Reading a binder surface: a three-helix minibinder against a DUF2087 domain-containing protein

What does the binder have to cover? The target is a DUF2087 domain-containing protein from Micrococcales, and "DUF" marks a domain of unknown function. Part of its surface is greasy: W11, L15, L18, A28, L31 and L32 lie on helices, with F76, L79 and L80 nearby. Beside this run two loop stretches, Q83 to Q88 and R96 to R99, rich in arginine and glutamine. Further along is a charged patch with R116, E120, R136, D139 and Y140.

Target sequence: MAPSDPGGLHWRRVLATLGNSHARTAYAQILLGAGLPELLPGVKEQQRSRALAALLASGLVEQRTPGGLVASETVFRELLAQQPRQPQTGPDRFLRLGRIVNYPANRAERRRLLERIAGEIAAPGEQLTEQQVNERLLDYADDVVLLRRYLVDFGLLQRTRSGSSYCLPPD

The binder is a 63-residue minibinder with three helices. Helix 1 lays A11, I14, I15, I18, L21 and L22 along the greasy helices. Helix 2 sets M35, L39 and L42 against W11, L79, L80 and F76, while its D33, Y36 and D37 face the loops. Helix 3 brings K52, R55 and R59 towards L97, D139 and E120.

Starting binder sequence: MSRSRSRRERAIRIIILIDILLVLFEEGFDDDDIMYDFLEALAQGDEQLIEKARRIIRRVRRR

Predicted starting complex, target first:
């Protein structure tokens, strides 16, 4: 267990800061180029000061000159570096935002990934044309032909006798 | 010009990703994997990741 770093960034602290509507609005204004005199017009000074202090403390915003505010260009990269991704189990190891980054070499792991994809692209009893299958598989991979072949080869998608359509295998 | 449009586009992407992330967090989808994917999108400024993030929110809301 790593010791806590009281000066370090943590994504939950960043989210907590951005959960406050004044802080979130001020951050958006700063991203769009607002300086200190332009922040949160019509908000009481104490609330404005509190929002800015939270943004500075979170690392989302830096003050490079008197009155000059900039959104940190590195805060998200720094958060990634301080909070290494925990080892994942199951098919999610091979997905980023729902797209396959690599196919597992292990056959059982590959099957689990492919099973998840098959269940997401087709309902039980649904028949799909090859074009419909390809269109749905584009959400997961650039090489849809390869992915479709894996699904068929693993018995997770069946090509009909005529070869004109596809469906999930019967239970 | 091109530089001003680029900065504004980056700012809009960050705001959109943050809004999506807050919605997911309010819906109880605060998985560390989702957070890391959004942090990578924010750090890299990848335009494709914004569309992927919108797809995730549509899937979550459809349930």
């Amino acid at each position: 267990m790593a010791p806590s770093d009281p000066g370090g960034l943590h994504w939950r602290r960043v989210l907590a800061t951005l959960g406050n509507s004044h802080a979130r609005t001020a951050y958006a204004q700063i991203l769009l180029g607002a300086g200190l005199p332009e922040l949160l017009p019509g908000v009481k000074e104490q609330q404005r000061s509190r929002a800015l202090a939270a943004l500075l403390a979170s690392g989302l915003v830096e003050q490079r000159t008197p009155g000059g505010l900039v959104a940190s260009e590195t805060v998200f990269r720094e958060l990634l570096a301080q909070q290494p991704r925990q080892p994942q189990t199951g098919p999610d190891r091979f997905l980023r935002l729902g797209r396959i980054v690599n196919y597992p070499a292990n056959r059982a792991e590959r099957r689990r990934l492919l099973e998840r994809i098959a269940g997401e692209i087709a309902a039980p009893g649904e028949q799909l044309t090859e074009q419909q299958v390809n269109e749905r598989l584009l959400d997961y991979a650039d090489d849809v032909v390869l992915l479709r072949r894996y699904l068929v080869d693993f018995g997770l998608l069946q090509r009909t006798r005529s070869g004109s359509s596809y469906c999930l295998p019967p239970d | 010009m091109s530089r001003s449009r680029s900065r504004r586009e980056r700012a809009i992407r960050i705001i959109i990703l943050i809004d999506i992330l807050l919605v997911l967090f309010e819906e109880g989808f605060d998985d560390d994997d989702i957070m890391y994917d959004f942090l990578e999108a924010l750090a890299q400024g990848d335009e494709q990741l914004i569309e992927k993030a919108r797809r995730i929110i549509r899937r979550v809301r459809r349930r």

These structures and outcomes are all computed, read from a model's own judgement of the interface, and none is measured. Each candidate is compared with the running best, which at first is the starting design.

Could I trouble you to assess whether Y36H with R59V, on helices 2 and 3, turns this binder into a better or a worse one? A better binder, by prediction, and it becomes the running best. Y36 hydrogen-bonds to the backbone of the target's Q83 and P84; H36 bonds to the backbone of R85 instead and leans on L80, P84 and R85. R59 gives up a salt bridge with E120, and V59 makes only faint contact there. Perhaps the smaller aromatic ring suits this polar loop, but the two mutations arrive together and the credit can't be divided.

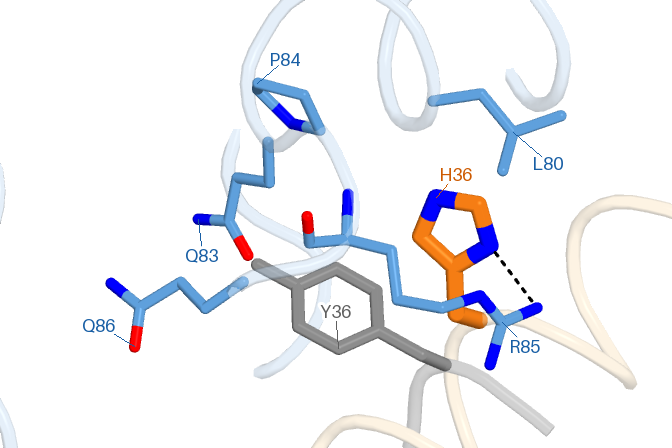
Y36H on the binder, old side chain gray and new one orange, beside target residues L80, Q83, P84, R85 and Q86 in blue. These views use one predicted model apiece and draw its polar contacts as dashes; the description keeps to bonds found in a majority of the models.

If you can, please tell me: with I15W on helix 1 and R62Y on helix 3, does the binder become less sticky toward the target? Yes, far less sticky in the prediction, so the running best stays. I15 rests against the target's A28, and R62 pairs with D139 and lies along R136. With both replaced, the model finds no placement it trusts, so there are no new contacts to interpret. Tryptophan's bulk may be too much beside A28, though R62Y could share the blame.

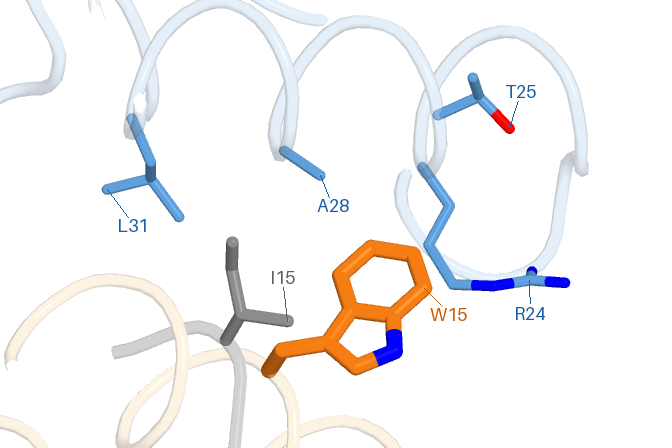
I15W on the binder, near target residues R24, T25, A28 and L31.

Please excuse the basic question, but what does M35I with L42I, both on helix 2, do to affinity for the target? It leaves it about the same, the model predicts, and the candidate is not carried forward. I35 still touches W11 and I42 still touches F76. F25 gains W11, while L49 loses L97. Swapping one greasy side chain for another probably preserves the character of the contact.

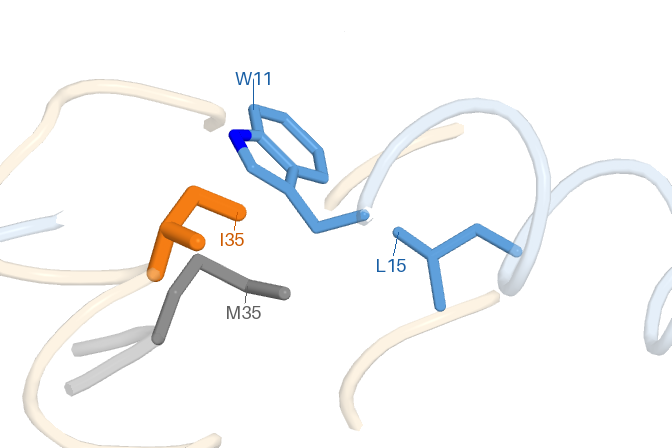
M35I on the binder, near target residues W11 and L15.

Is binding to the target worse or better with K52F, on helix 3? Worse, by prediction, and the running best stands. This mutation is alone, so the result belongs to it. K52 lies against the target's L97, and so does F52. Around it, E51 gains a salt bridge with R99, R55 reaches L97, R54 comes near the like-charged R99, and L49 lets go of L97. The contacts don't clearly explain the loss; one possibility is that the ring adds greasy surface without reaching anything new.

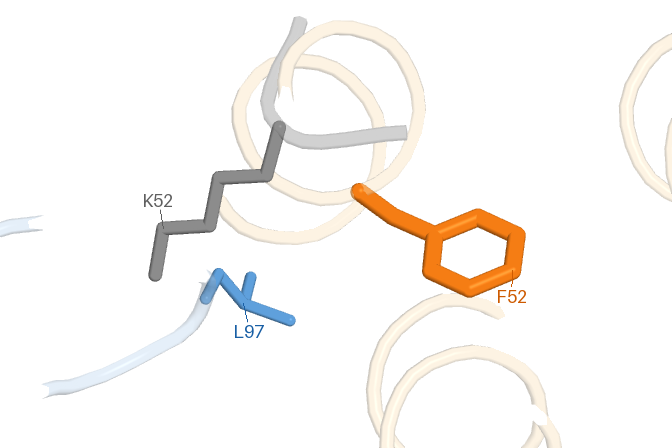
K52F near target residue L97, with the old binder laid onto the new pose.

Could I trouble you to assess whether L39F on helix 2, with R55Q on helix 3, makes a better or a worse binder? Neither; it is predicted to stay comparable, and it is set aside. F39 keeps L39's contacts with W11, L79 and L80 and adds F76. R55 sits near the like-charged R99, and Q55 makes no lasting contact. L22 also loses L15. An aromatic ring seems tolerable in this greasy pocket, at least in this pairing.

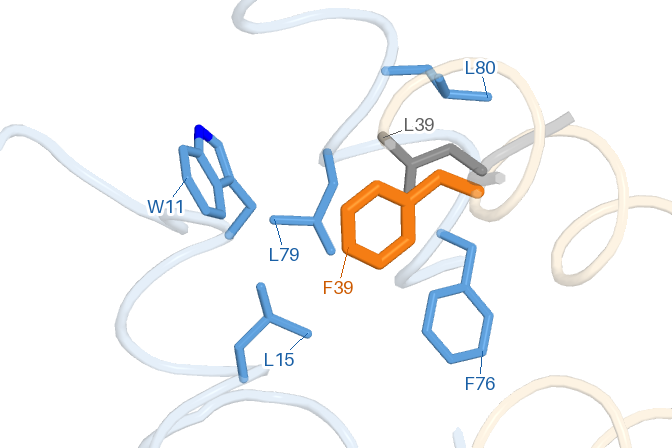
L39F on the binder, near target residues W11, L15, F76, L79 and L80.

With D33F on helix 2 and R62Y on helix 3, does the binder become less sticky toward the target? Yes, less sticky, the model expects, so the running best stays. D33 has a salt bridge with the target's R85 and a hydrogen bond to Q88; F33 merely rests on Q86 and Q88. R62 loses its salt bridge with D139, and Y62 finds no replacement. H36 also drops its bond to the backbone of R85. Losing two charge pairings is a likely reason, with the share of each unknown.

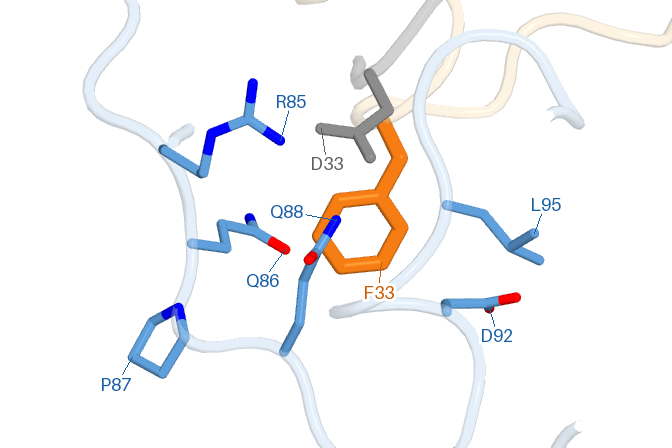
D33F on the binder, near target residues R85, Q86, P87, Q88, D92 and L95.

What does L42I on helix 2, together with I56F on helix 3, do to affinity for the target? It raises it, in the prediction, and the pair is carried forward. I42 keeps L42's contact with F76. I56 has no settled partner on the target, whereas F56 lies on L97 and G98. R55 now pairs with D139 and touches L138, although A43, L49 and K52 each lose a contact. The larger aromatic side chain plausibly helps by filling space over L97, but no candidate tests it alone.

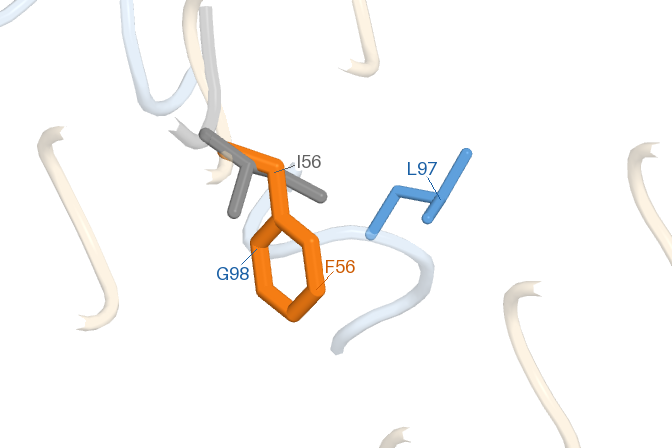
I56F on the binder, near target residues L97 and G98.

Is binding to the target worse or better with M35I by itself? Worse, by prediction, and it is not kept. M35 touches the target's W11 and L15; I35 keeps only W11. D30, in the loop before helix 2, also loses a hydrogen bond from its backbone to R12. Isoleucine is shorter than methionine, which may explain the lost reach to L15. Beside L42I, in an earlier background, the same mutation looks neutral, so the penalty may depend on its surroundings.

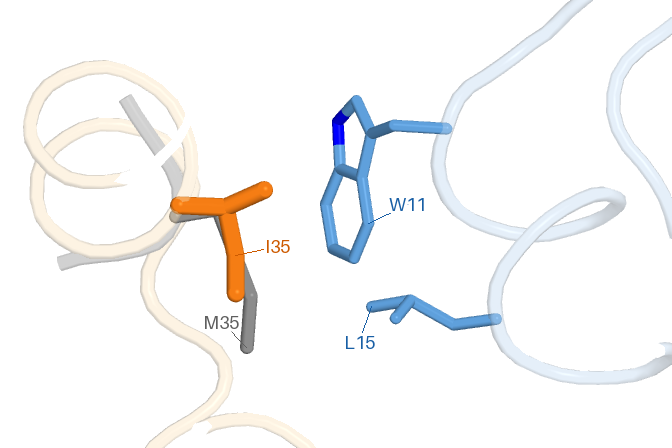
M35I on the binder, near target residues W11 and L15.

Could I trouble you to assess whether R8N with L21P, both on helix 1, gives a better or a worse binder? A far worse one, the model predicts, and the running best is unchanged. R8 lies against the target's L32, which N8 scarcely reaches. P21 still touches L15, just as L21 does, but D19 loses its salt bridge with R24. Proline disrupts helices, so a disturbed helix 1 is the likeliest cause, though R8N is not ruled out.

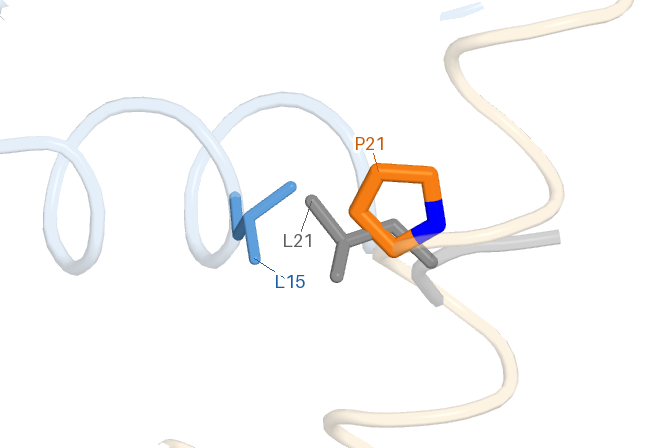
L21P on the binder, near target residue L15.

With A43V, on helix 2, does the binder become less sticky toward the target? No, it becomes stickier by prediction, and V43 joins the running best. A43 offers only a hydrogen bond from its backbone to the target's R77. V43 lies against F76, R77 and L80, and I14 now reaches F76 too, while D37 lets go of R96. The mutation is alone, so the gain is its own, probably from extra greasy surface beside F76 and L80.

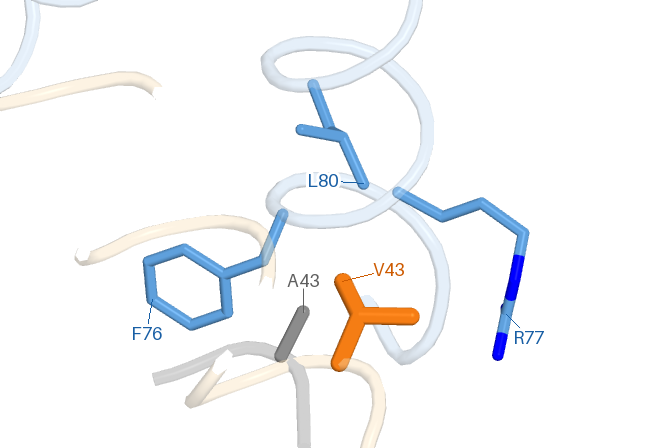
A43V on the binder, near target residues F76, R77 and L80.

What do D32N and D37W, both on helix 2, do to affinity for the target? They reduce it, the model predicts, and neither is kept. D32 hydrogen-bonds to W11, pairs with R12 and touches Q83; N32 touches only Q86. D37 has salt bridges with R85 and R96, while W37 simply lies over them and L97. H36 also loses its bond to the backbone of R85. Removing two negative charges from an arginine-rich surface is the probable cost.

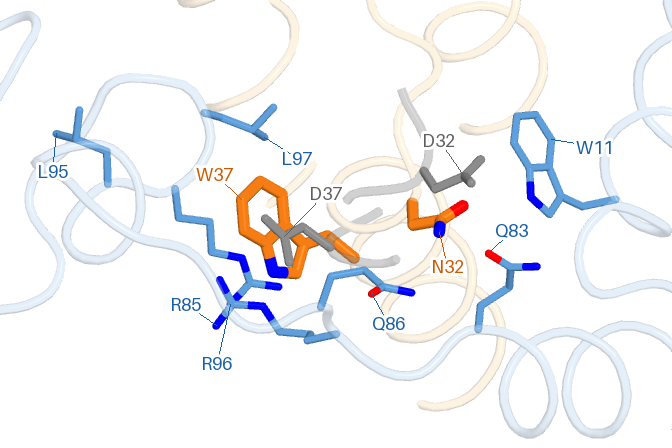
D37W and D32N on the binder, near target residues W11, Q83, R85, Q86, L95, R96 and L97.

Is binding to the target worse or better with M35I on helix 2 and F56L on helix 3? Worse, in the prediction, so the running best holds. I35 keeps W11 and adds Q83. F56 lies on L97 and G98, but L56 only grazes L97. D30 and D32 both lose their links to R12. Leucine lacks the broad aromatic face of phenylalanine, which may weaken the L97 contact, though M35I comes along with it.

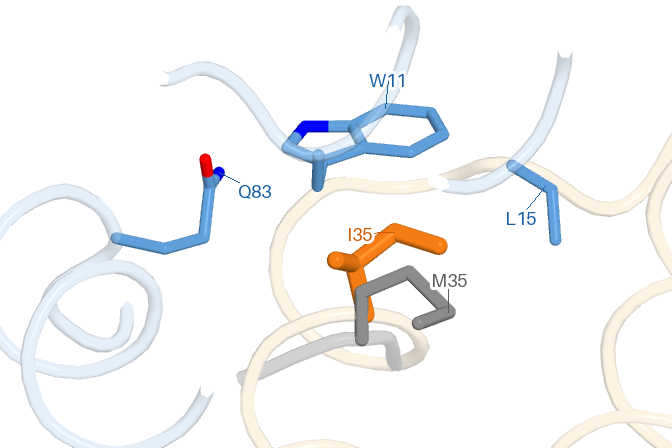
M35I on the binder, near target residues W11, L15 and Q83.

Could I trouble you to assess whether D33N with I34E, neighbours on helix 2, makes a better or a worse binder? A better one, by prediction, and both are carried forward. D33 hydrogen-bonds to the target's Q88 and the backbone of Q86. N33 keeps the backbone bond and rests against R85, Q86 and Q88. Position 34 stays at the fringe of L97 either way. R63 loses E120, and F25 loses L15. Asparagine can still hydrogen-bond without a charge, which may suit the glutamines, but I34E could contribute too.

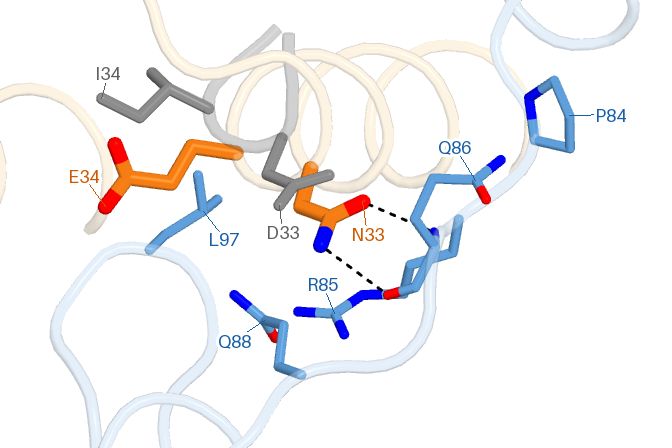
D33N and I34E on the binder, near target residues P84, R85, Q86, Q88 and L97.

With D32K and V43Q, both on helix 2, does the binder become less sticky toward the target? Yes, less sticky in the model's view, and the running best remains. K32 keeps Q83 but loses D32's hydrogen bond to W11 and salt bridge with R12. Q43 gains a hydrogen bond to the backbone of R77 yet gives up F76 and L80. A positive charge near R12 and a polar group in a greasy spot are both plausible faults, and they can't be separated.

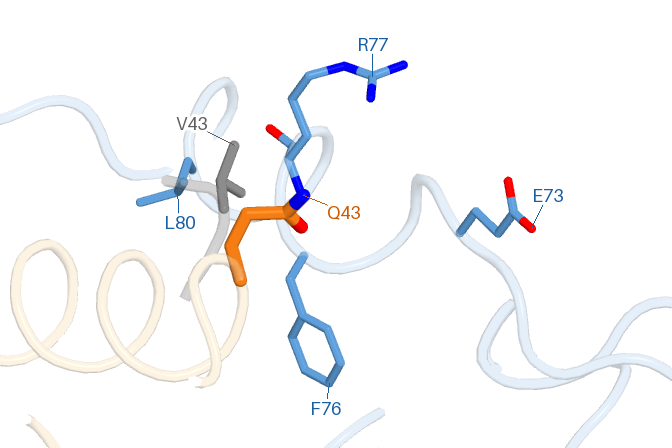
V43Q on the binder, near target residues E73, F76, R77 and L80.

What does I15M with F25L, both on helix 1, do to affinity for the target? It leaves it about the same, by prediction, and the pair is not adopted. M15 keeps A28 and L31, trades L32 for R24 and Y27, and L25 touches W11 and L15, where F25 has no lasting contact. R7 also reaches L31 and L32. The added contacts bring no predicted gain; both swaps stay nonpolar, which may be why little changes.

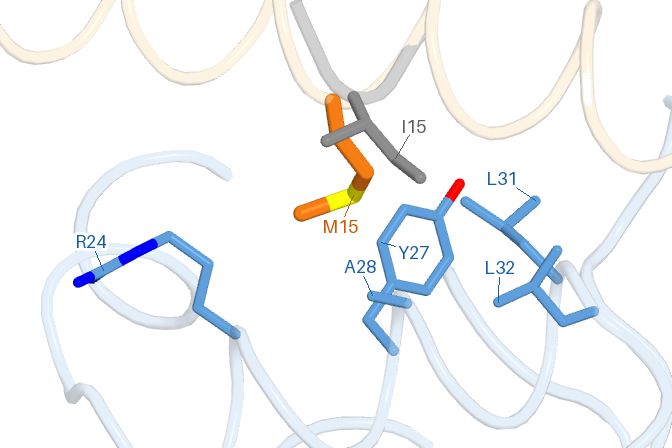
I15M on the binder, near target residues R24, Y27, A28, L31 and L32.

Is binding to the target worse or better with H36Y on helix 2 and F56M on helix 3? Far worse, the model predicts, and neither is kept. H36 hydrogen-bonds to the backbone of Q83 and R85; Y36 touches L80, Q83 and R85 without either bond. M56 loses F56's hold on L97 and G98. D30 and D32 also lose links to R12 and W11. The lost polar bonds and lost aromatic contact both look costly, in unknown proportion.

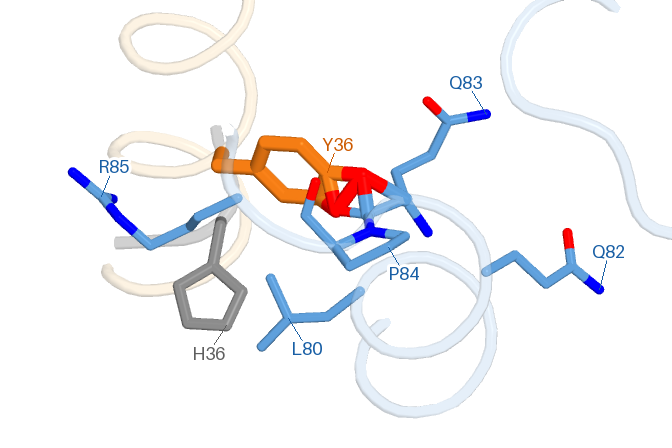
H36Y on the binder, near target residues L80, Q82, Q83, P84 and R85.

Could I trouble you to assess whether F29H and R63Y, both in loops, make a better or a worse binder? A worse binder, by prediction, so the running best stays. F29 lies against the target's W11, and H29 finds no steady partner. R63 sits near the like-charged R116, while Y63 touches E120. L22 and F25 gain L15, but I15 loses L32. Histidine is more polar than phenylalanine, so the lost greasy contact at W11 may matter most, though the pair is not separated.

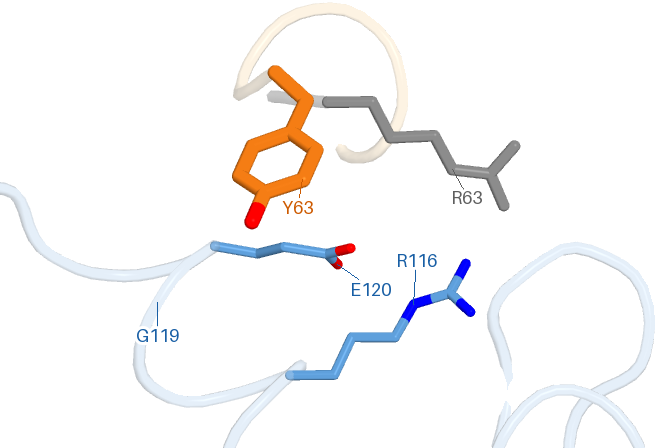
R63Y on the binder, near target residues R116, G119 and E120.

With H36R on helix 2 and V59R on helix 3, does the binder become less sticky toward the target? Yes, far less sticky in the prediction, and neither is kept. Yet R36 still touches L80, P84 and R85, and keeps its bond to the backbone of Q83 while losing the one to R85. R59 even gains a salt bridge with E120 and a hydrogen bond to Y140. Contacts alone don't explain so large a drop; added positive charge near R85 and R116 may contribute.

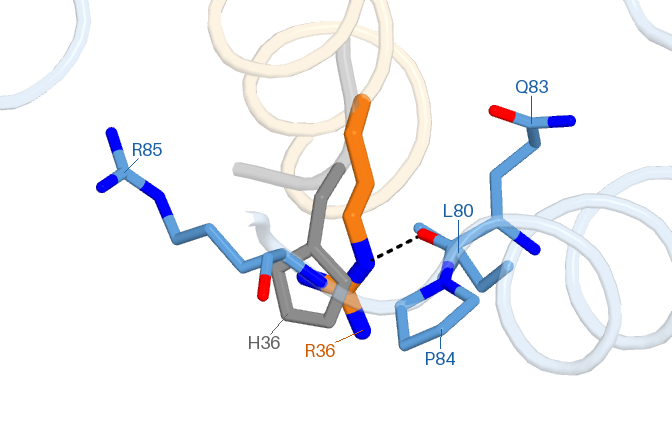
H36R on the binder, near target residues L80, Q83, P84 and R85.

What do F56Q and R62H, both on helix 3, do to affinity for the target? They reduce it by a large margin, the model predicts, and the running best stands. Q56 loses L97 and G98. R62 has a salt bridge with D139, a hydrogen bond to Y140 and contacts with E120 and R136; H62 keeps none of them. Q48 gains a hydrogen bond to D142, which evidently doesn't compensate. Losing an aromatic contact and a charge pairing together is a reasonable explanation.

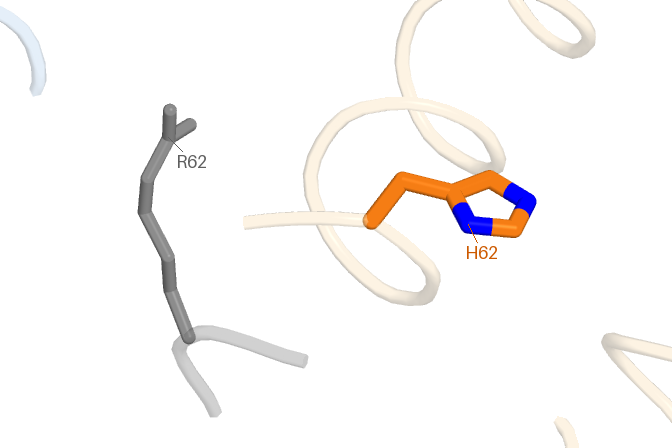
R62H on the binder, with the old binder laid onto the new pose and no target residue close enough to be drawn.

So which design stands at the end? It is the one carrying Y36H, R59V, L42I, I56F, A43V, D33N and I34E, and it is predicted to be far better than the start.

Final binder sequence: MSRSRSRRERAIRIIILIDILLVLFEEGFDDDNEMHDFLEAIVQGDEQLIEKARRFIRVVRRR

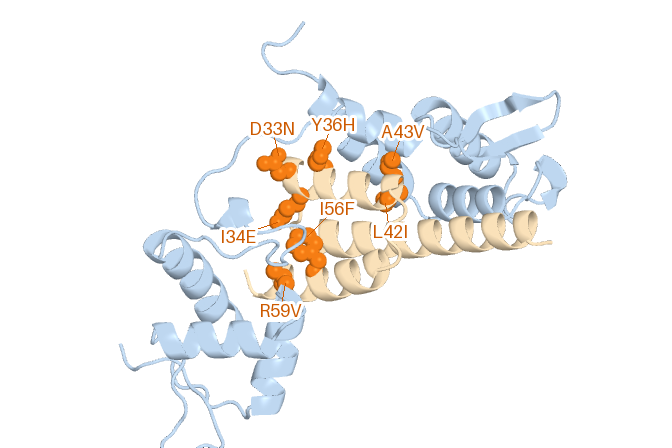
The whole final complex, target pale blue and binder pale orange, with the side chains that differ from the start as orange spheres.

What, then, does this target want from a binder? The predictions favor a greasy helix 1 along L15, L18, A28, L31 and L32. Position 15 seems to accept isoleucine or methionine, while tryptophan there and proline at 21 appear only in candidates that fall far behind. On helix 2, position 43 has the clearest lesson: valine beats alanine on its own, beside F76 and L80. Methionine is the safer choice at 35, and position 42 accepts leucine or isoleucine.

Facing the arginines, the predictions favor keeping aspartate at 32 and 37, where the replacements tried come with losses. At 33, asparagine looks best and phenylalanine unpromising; at 36, histidine is favored over tyrosine or arginine. These readings rest on paired mutations.

On helix 3, the predictions favor phenylalanine at 56, over L97 and G98; isoleucine, leucine, methionine and glutamine all sit on the weaker side, always alongside another change. The same ring at 52 is unhelpful by itself, so position matters as much as chemistry. Arginine at 62, paired with D139, looks worth keeping, and valine at 59 seems preferable to arginine despite making fewer polar contacts. What to avoid, then, is breaking helix 1, stripping acids that face arginines, putting polar groups against F76 and L80, and counting contacts as though each were a gain.